The target is a MoaD/ThiS family protein from Kribbella.

Target sequence: MIAVRLPTVLRPFAGGAERVEVEGTTVAEAFAALESPLRRRLTDEQGGLRRHVNIYLRDDNIRDLDGLDTPLADGDELLVLPSVAGG

Starting minibinder: SIRNPRRLRRGGRLLFAGEFEDGSLVQILVSPDGSEIRVQLTAPDGSPRRLTAEEIERVIEYVERNFPERYRPLRERVRALLERALRELRQ

Folding the sequences together gives this model.
Amino acid sequence: MIAVRLPTVLRPFAGGAERVEVEGTTVAEAFAALESPLRRRLTDEQGGLRRHVNIYLRDDNIRDLDGLDTPLADGDELLVLPSVAGG
Amino acid sequence: SIRNPRRLRRGGRLLFAGEFEDGSLVQILVSPDGSEIRVQLTAPDGSPRRLTAEEIERVIEYVERNFPERYRPLRERVRALLERALRELRQ
């Protein structure tokens, strides 16, 4: 199981949940298993990661890893945070 | 200043993130080469906003007590950044 941890701004899209647990061996698989409202906030229609979203596996942004192809192990946690461009 | 007007091509490494009681989110990041530290605050609706002096004081306290051991050499730099921002607000 993979935990997807949500900031307060995204919790309405997961029924108010702080965390959502899904299965997946990559970030792409984990996000594909999310229910549609939350999934659409994270990925676009082609399944690509939206620009205004950062996903952290531990302290690494997955964009600095393999992006959506980043491998996941059971018990991993993905932290979803908004990306703020400029001030 | 805590604000970062330049766009980051890479997101940098997350030193830590925390939420205040109202759902506002603070993030502290370091650039990949370690040369730049950013502190970002977003309101519960996701929009950027500035920290108040009280919020900066709380983050300083949290940094003093909870800074990740992996990034311990950066702790004093983060503290100095926050203290400078606090002084600027009080002028």

Every structure and every effect on binding described here is a computed prediction, not a measurement.

The first candidate makes two replacements in the binder, N4Q and Q40Y. Asn4, in a loop, has no lasting contact with the target, while Gln40, on strand 4, rests against the target's Val84 and hydrogen-bonds to its backbone. The pair ranks better and becomes the incumbent, the design on which further replacements are made. Gln4 stays free, and Tyr40 keeps the packing without the hydrogen bond. An aromatic ring may cover valine better than an amide does, though packing also changes elsewhere and neither replacement is tested alone.

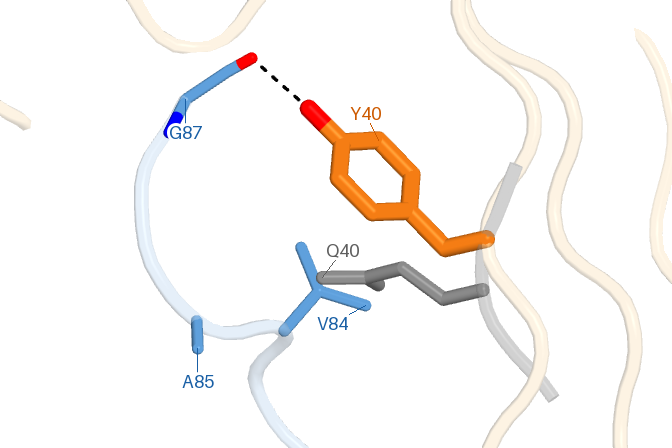
Q40Y beside target Val84, Ala85 and Gly87, with the old side chain in gray, the new one in orange and target residues in blue. The close-ups each come from a single predicted structure, whose polar contacts are dashed; the description keeps to bonds found in a majority of the models.

R70Q and Y71I alter two loop residues that both hold the target's Asp59, Arg70 through a salt bridge and Tyr71 through a hydrogen bond and packing. This candidate ranks lower than the incumbent. Neither new side chain keeps a contact, and the binder shifts, plausibly because the loop gives up Asp59 with nothing to compensate.

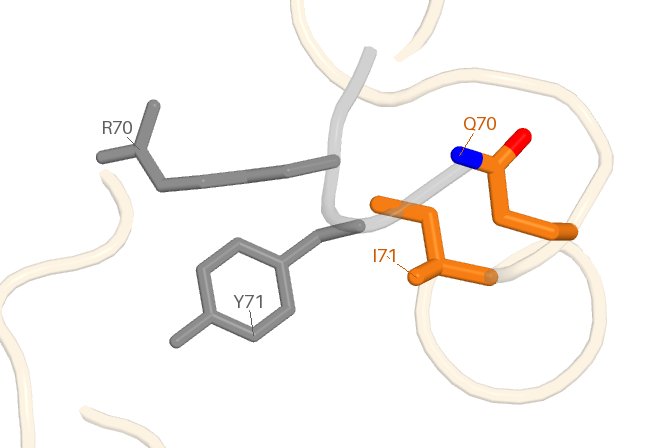
R70Q and Y71I, with the old binder laid onto the new pose.

Next come L25R and R70E. Leu25, on strand 3, lies against the target's Pro7 and Pro82, and Arg70 pairs with its Asp59. The result ranks far worse, and no reliable binding arrangement emerges. Either change could be responsible, since one puts a charge against nonpolar proline rings and the other sets an acid opposite an acid.

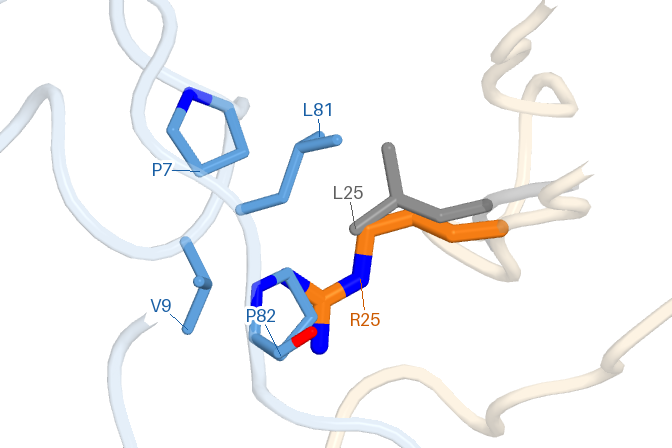
L25R laid onto the earlier pose, near target Pro7, Val9, Leu81 and Pro82.

G46A and Y71K change a loop glycine that grazes the target's Pro82 and Ser83, along with the tyrosine bonded to its Asp59. Together they are expected to hurt. Ala46 makes no regular contact, while Lys71 forms a salt bridge to Asp59. That charge pair may be worth less than the ring's contacts in this pose, or the loop at position 46 may need glycine's flexibility.

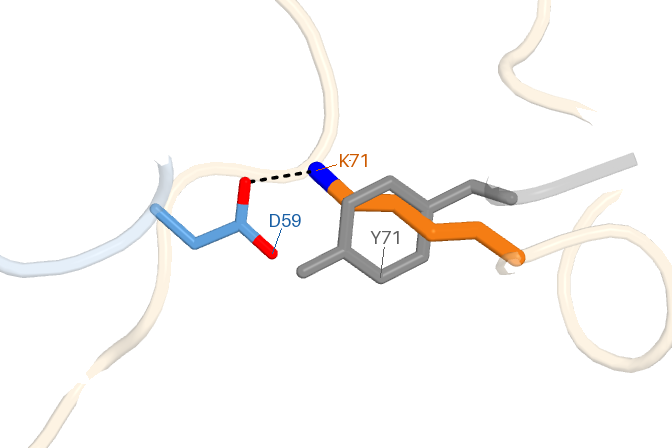
Y71K beside target Asp59.

Another candidate combines L14N with R38T. Leu14, on strand 2, nestles against the target's Tyr56 and Leu81 and pairs backbone to backbone with its Asp59, whereas Arg38, on strand 4, has no stable partner. It ranks far lower, with no dependable placement on the target. The likelier cause is Asn14, a polar amide where this pose uses a hydrophobic side chain.

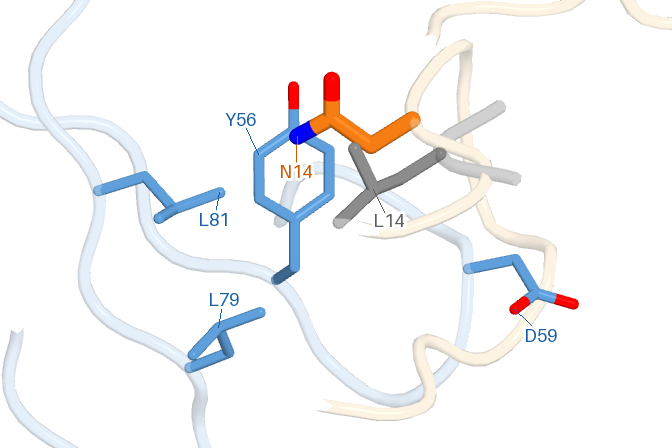
L14N laid onto the earlier pose, among target Tyr56, Asp59, Leu79 and Leu81.

A17D and E19Q both fall on strand 2. Ala17 touches the target's Leu81, and Glu19 forms hydrogen bonds with its Thr8 and a salt bridge with its Arg11. These replacements are expected to hurt badly, and the binder's position becomes uncertain. Aspartate is probably a poor neighbor for leucine, and neutral glutamine cannot keep a salt bridge, so both may contribute.

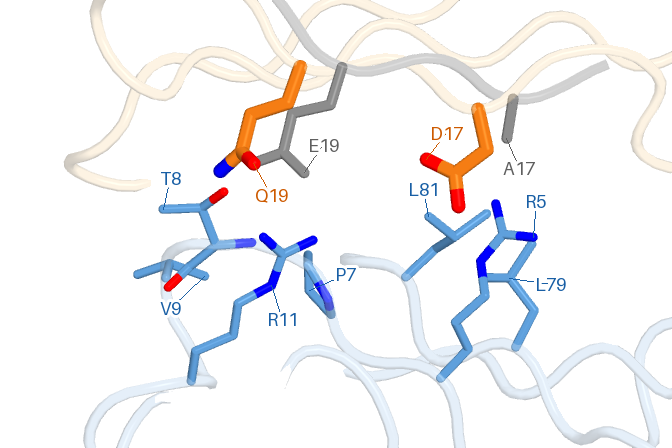
A17D and E19Q laid onto the earlier pose, with target residues including Thr8, Arg11 and Leu81.

L29N and P44V replace two residues at the fringe of the interface: Leu29, on strand 3, brushes the target's Tyr56, and Pro44, in a loop, just reaches its Val9. The candidate ranks worse. Asn29 gains a hydrogen bond to Tyr56 and Val44 remains marginal, but the binder moves and its Gln27 loses a hydrogen bond to the backbone of target Pro82. The new bond apparently does not repay that disturbance.

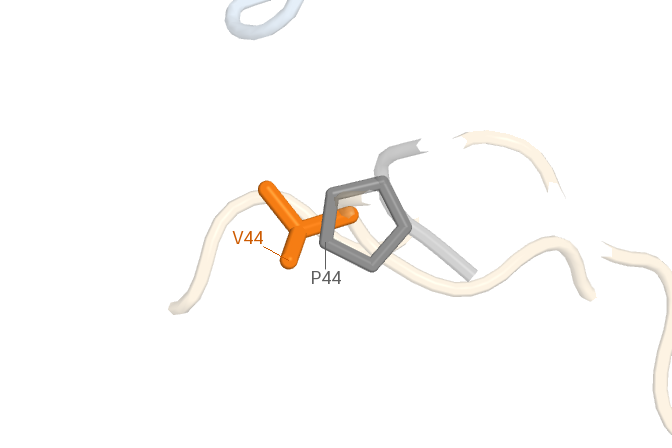
The binder's P44V replacement in close-up.

With Y40Q and P48R, the tyrosine on the target's Val84 reverts to glutamine, and a loop proline with no regular contact becomes arginine. This ranks far below the incumbent and yields no trustworthy pose. Because the starting design docks with Gln40, the reversion alone seems an incomplete explanation. Arg48 may add an unwelcome charge or loosen the loop.

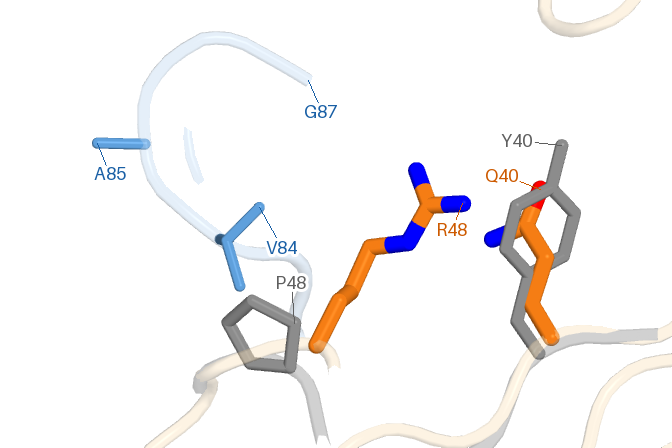
Y40Q and P48R with target Val84, Ala85 and Gly87.

G11K and S47E are both loop replacements. The backbone of Gly11 hydrogen-bonds to the target's Asp64, while Ser47 has no consistent partner. The candidate ranks higher, and both changes pass into the new incumbent. Lys11 keeps the backbone bond and lays its side chain against the target's Asn61, Arg63 and Asp64, and the binder's Gly12 adds another backbone bond to Asp64. Since Glu47 remains unengaged, the extra contact around position 11 is the more plausible source of the gain.

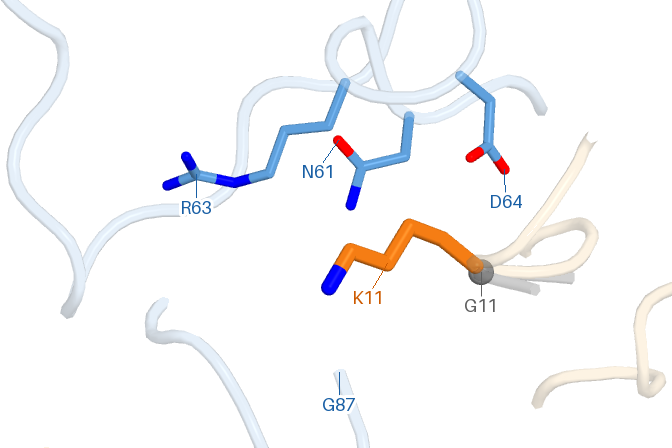
G11K with target Asn61, Arg63, Asp64 and Gly87.

P48I and A53P change a loop residue and a residue in helix 1, neither in sustained contact with the target. The pair ranks lower. Ile48 now packs against the target's Val84, and the binder's Thr42 against its Pro82, so the contacts do not explain the loss. Proline lacks a backbone hydrogen-bond donor and may unsettle the helix.

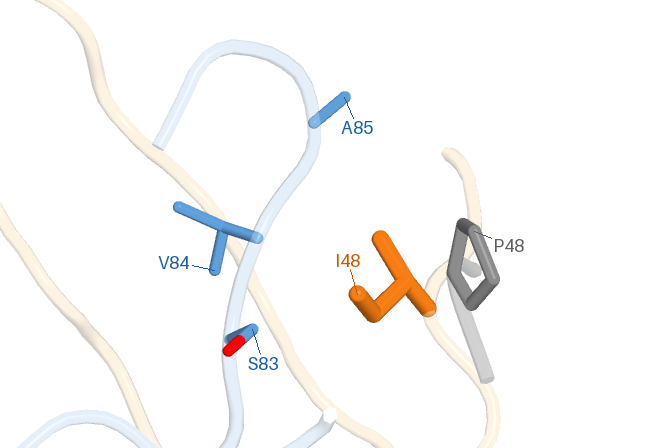
P48I beside target Ser83, Val84 and Ala85.

G18F and Y71H come next. Gly18, on strand 2, has no lasting target contact, and Tyr71 still packs against and hydrogen-bonds to the target's Asp59. This candidate ranks far better and takes over as the incumbent. Surprisingly, neither Phe18 nor His71 steadily touches the target. Instead the binder settles differently, with Arg6 and Leu8 of strand 1 meeting the target's Leu79 and Tyr56, respectively. The gain comes even though Arg6 approaches the target's like-charged Arg5 and the binder's Lys11 loses its packing. The replacements may act indirectly by reshaping the binder, and their shares cannot be separated.

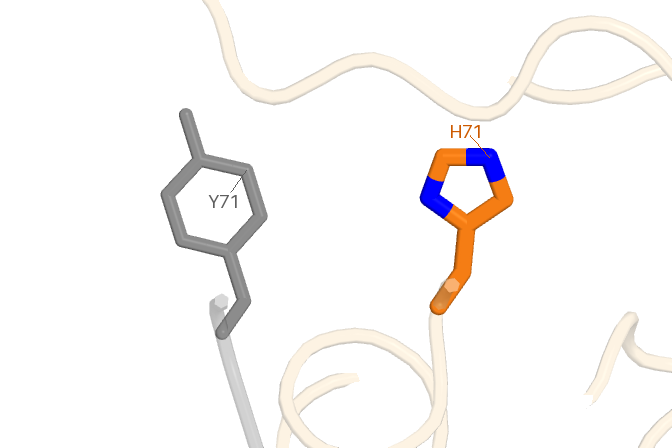
Y71H, with the old binder laid onto the new pose.

In this new arrangement, L25V and Y40E alter the leucine covering the target's Leu81 and Pro82 and the tyrosine that lies on its Val84 and bonds to its Ala85 backbone. The combination ranks far worse. Val25 reaches only Pro82, while Glu40 retains both of the tyrosine's contacts. Other packing slips too, including binder Leu15 on target Tyr56, which suggests that the smaller side chains support the nonpolar interface less well.

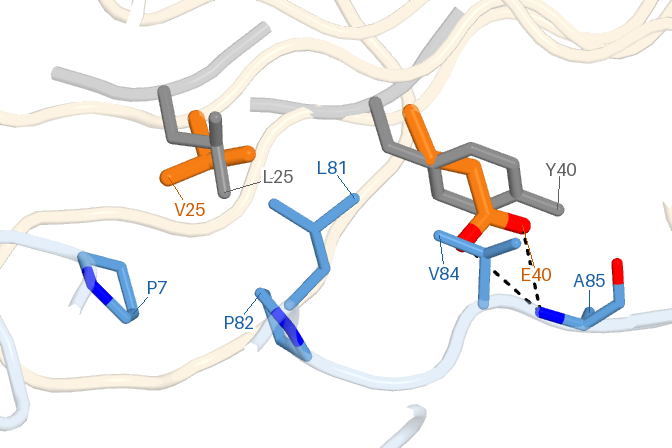
L25V and Y40E with target Pro7, Leu81, Pro82, Val84 and Ala85.

Q4D is paired with A53P. Gln4 skims the target's Arg5, and Ala53 sits off the interface in its helix. The expected effect is to hurt substantially. Neither new residue holds the target, and the binder slides toward its older arrangement: Arg6 and Leu8 lose their packing, and Leu14 returns to the target's Tyr56, Asp59 and Leu81. Both candidates containing Pro53 fare worse, which casts suspicion on it without clearing Asp4.

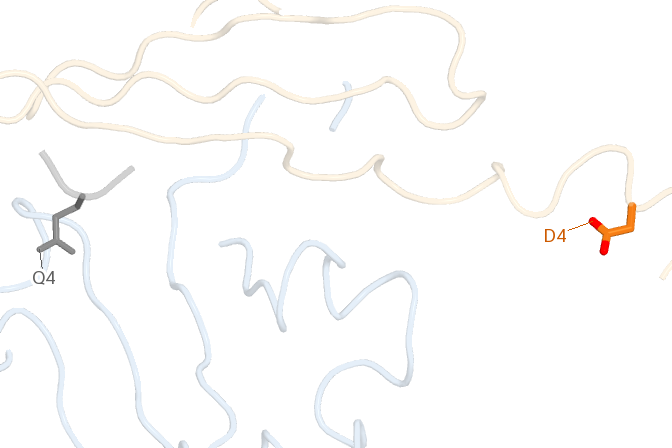
Q4D, with the old binder superimposed on the new pose.

L8F and T42A involve strands 1 and 4. Leu8 sits against the target's Tyr56 and Asp59, and Thr42 against its Val9 and Pro82. The candidate ranks much lower. Phe8 keeps leucine's partners and adds the target's Leu79 and Leu81, but Ala42 lets go of Val9, and the binder's Glu19 loses its salt bridge to target Arg11. More contact on one side seemingly cannot offset a looser fit on the other.

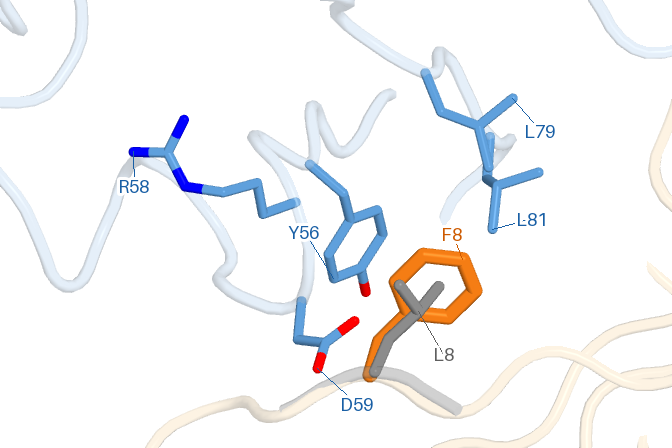
L8F among target Tyr56, Arg58, Asp59, Leu79 and Leu81.

L25K and T42W change two residues that share the target's Pro82, with Leu25 also touching its Leu81 and Thr42 its Val9. They are expected to hurt severely, leaving no convincing docked structure. Lysine brings charge to a nonpolar patch, as arginine did at this position, and tryptophan may be too large for threonine's space.

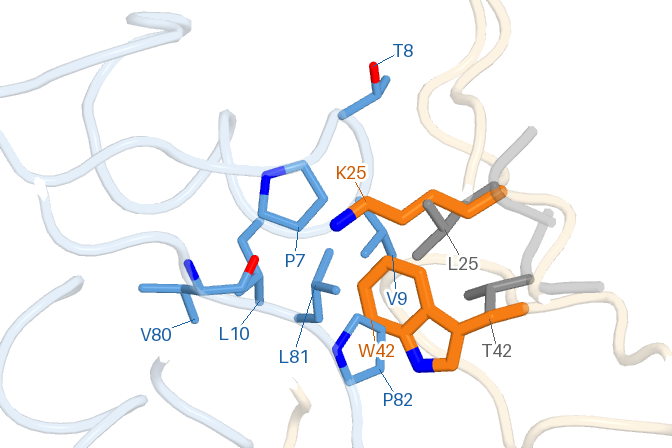
L25K and T42W laid onto the earlier pose, with target residues including Pro7, Val9, Leu81 and Pro82.

Then come R38M and P48I. Arg38 only grazes the target's Ala85, while Pro48 now rests on its Val84. The candidate ranks about level with the incumbent, which stays in place. Met38 is just as peripheral as arginine, and Ile48 lightly brushes the target from Pro82 to Val84. These edge positions seem to accept the nonpolar swaps, a further hint that Pro53 was the liability when it accompanied Ile48.

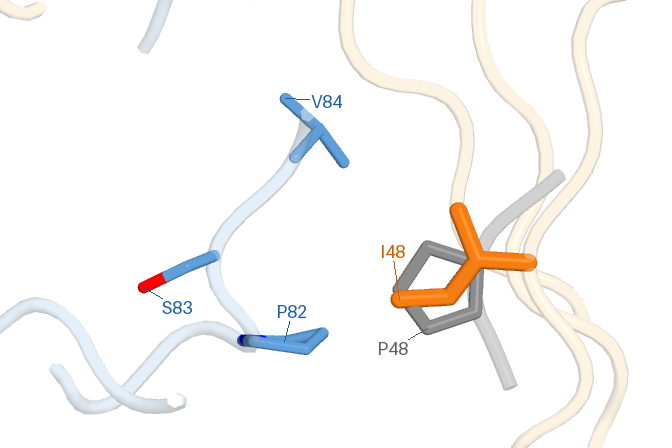
P48I next to target Pro82, Ser83 and Val84.

R9N and Y40F follow. Arg9, on strand 1, makes backbone-to-backbone hydrogen bonds with the target's Asp59 and Asn61 and a salt bridge with its Asp60, while Tyr40 holds the target's Val84 and Ala85. This pair ranks far lower. Asn9 disengages, and Phe40, lacking a hydroxyl, keeps the packing but not the bond to Ala85. The binder again shifts toward the arrangement built on its Leu14, so arginine's charge may help keep strand 1 in register, although the missing hydroxyl could also matter.

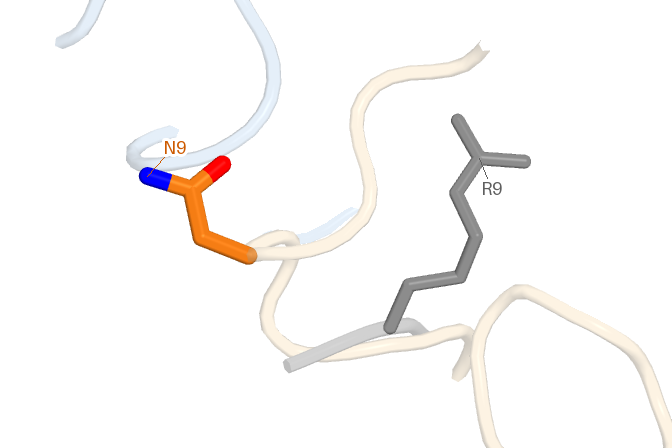
R9N, with the old binder laid onto the new pose.

L29Y and Y40R replace the leucine now lying over the target's Gly86 and Gly87 and the tyrosine at its Val84 and Ala85. The candidate ranks far worse, and its placement cannot be predicted with confidence. Added bulk and charge may both fit poorly against this tail of small, uncharged side chains.

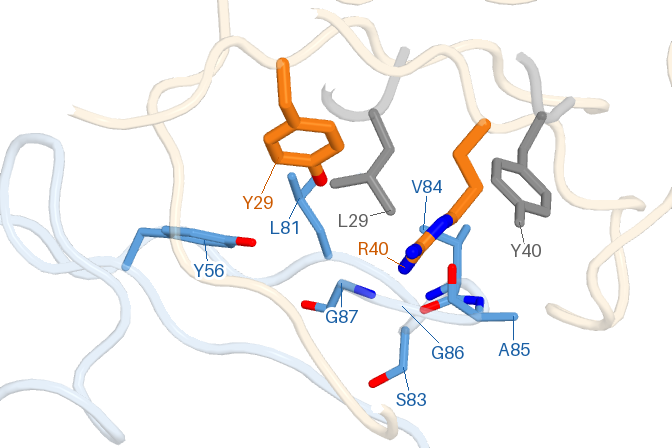
L29Y and Y40R laid onto the earlier pose, with target Tyr56, Leu81 and Ser83 through Gly87.

The best design overall is the incumbent carrying N4Q, G11K, G18F, Q40Y, S47E and Y71H. It ranks far better than the starting design, and its interface is predicted with confidence.

Final sequence: SIRQPRRLRRKGRLLFAFEFEDGSLVQILVSPDGSEIRVYLTAPDGEPRRLTAEEIERVIEYVERNFPERHRPLRERVRALLERALRELRQ

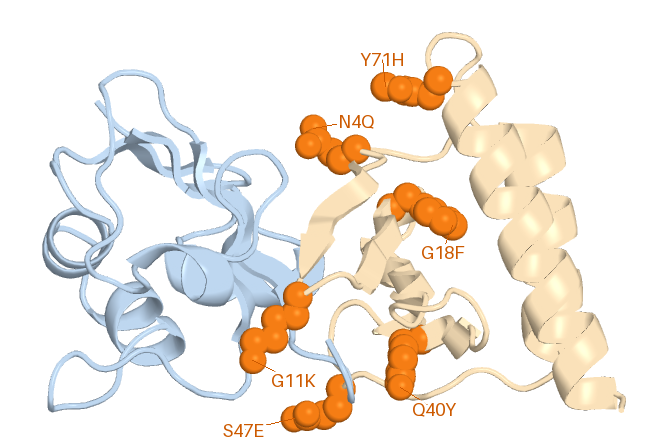
The whole final complex, with the target in pale blue, the binder in pale orange and the side chains that differ from the start as orange spheres.

For this target, the predictions favor a binder whose strands offer a nonpolar center with polar anchors on either side. In the center, binder Leu8 and Leu15 cover the target's Tyr56, Leu25 meets its Leu81 and Pro82, and the modestly sized Thr42 fits against its Val9 and Pro82. Along the target's tail, binder Tyr40 and Gln27 combine packing on Val84 with hydrogen bonds to the target backbone, while Leu29 covers the terminal glycines.

The favored anchors match the target's charges. Binder Arg9 and Arg10 pair with the target's Asp60 and Asp64, supported by backbone hydrogen bonds from binder positions 9 and 11. On the other side, binder Glu19 engages the target's Thr8 and Arg11. The binder's Phe18 and His71 are worth keeping together, since the favored pose arrives with them.

The predictions argue against charged side chains at binder positions 25 and 40, smaller ones at 25, large changes of size at 42, loss of charge at 9 or 19, and proline at 53. Each warning rests on paired replacements, so it remains an inference. An extra contact is also no guarantee of a better rank, especially when an established one is lost along the way.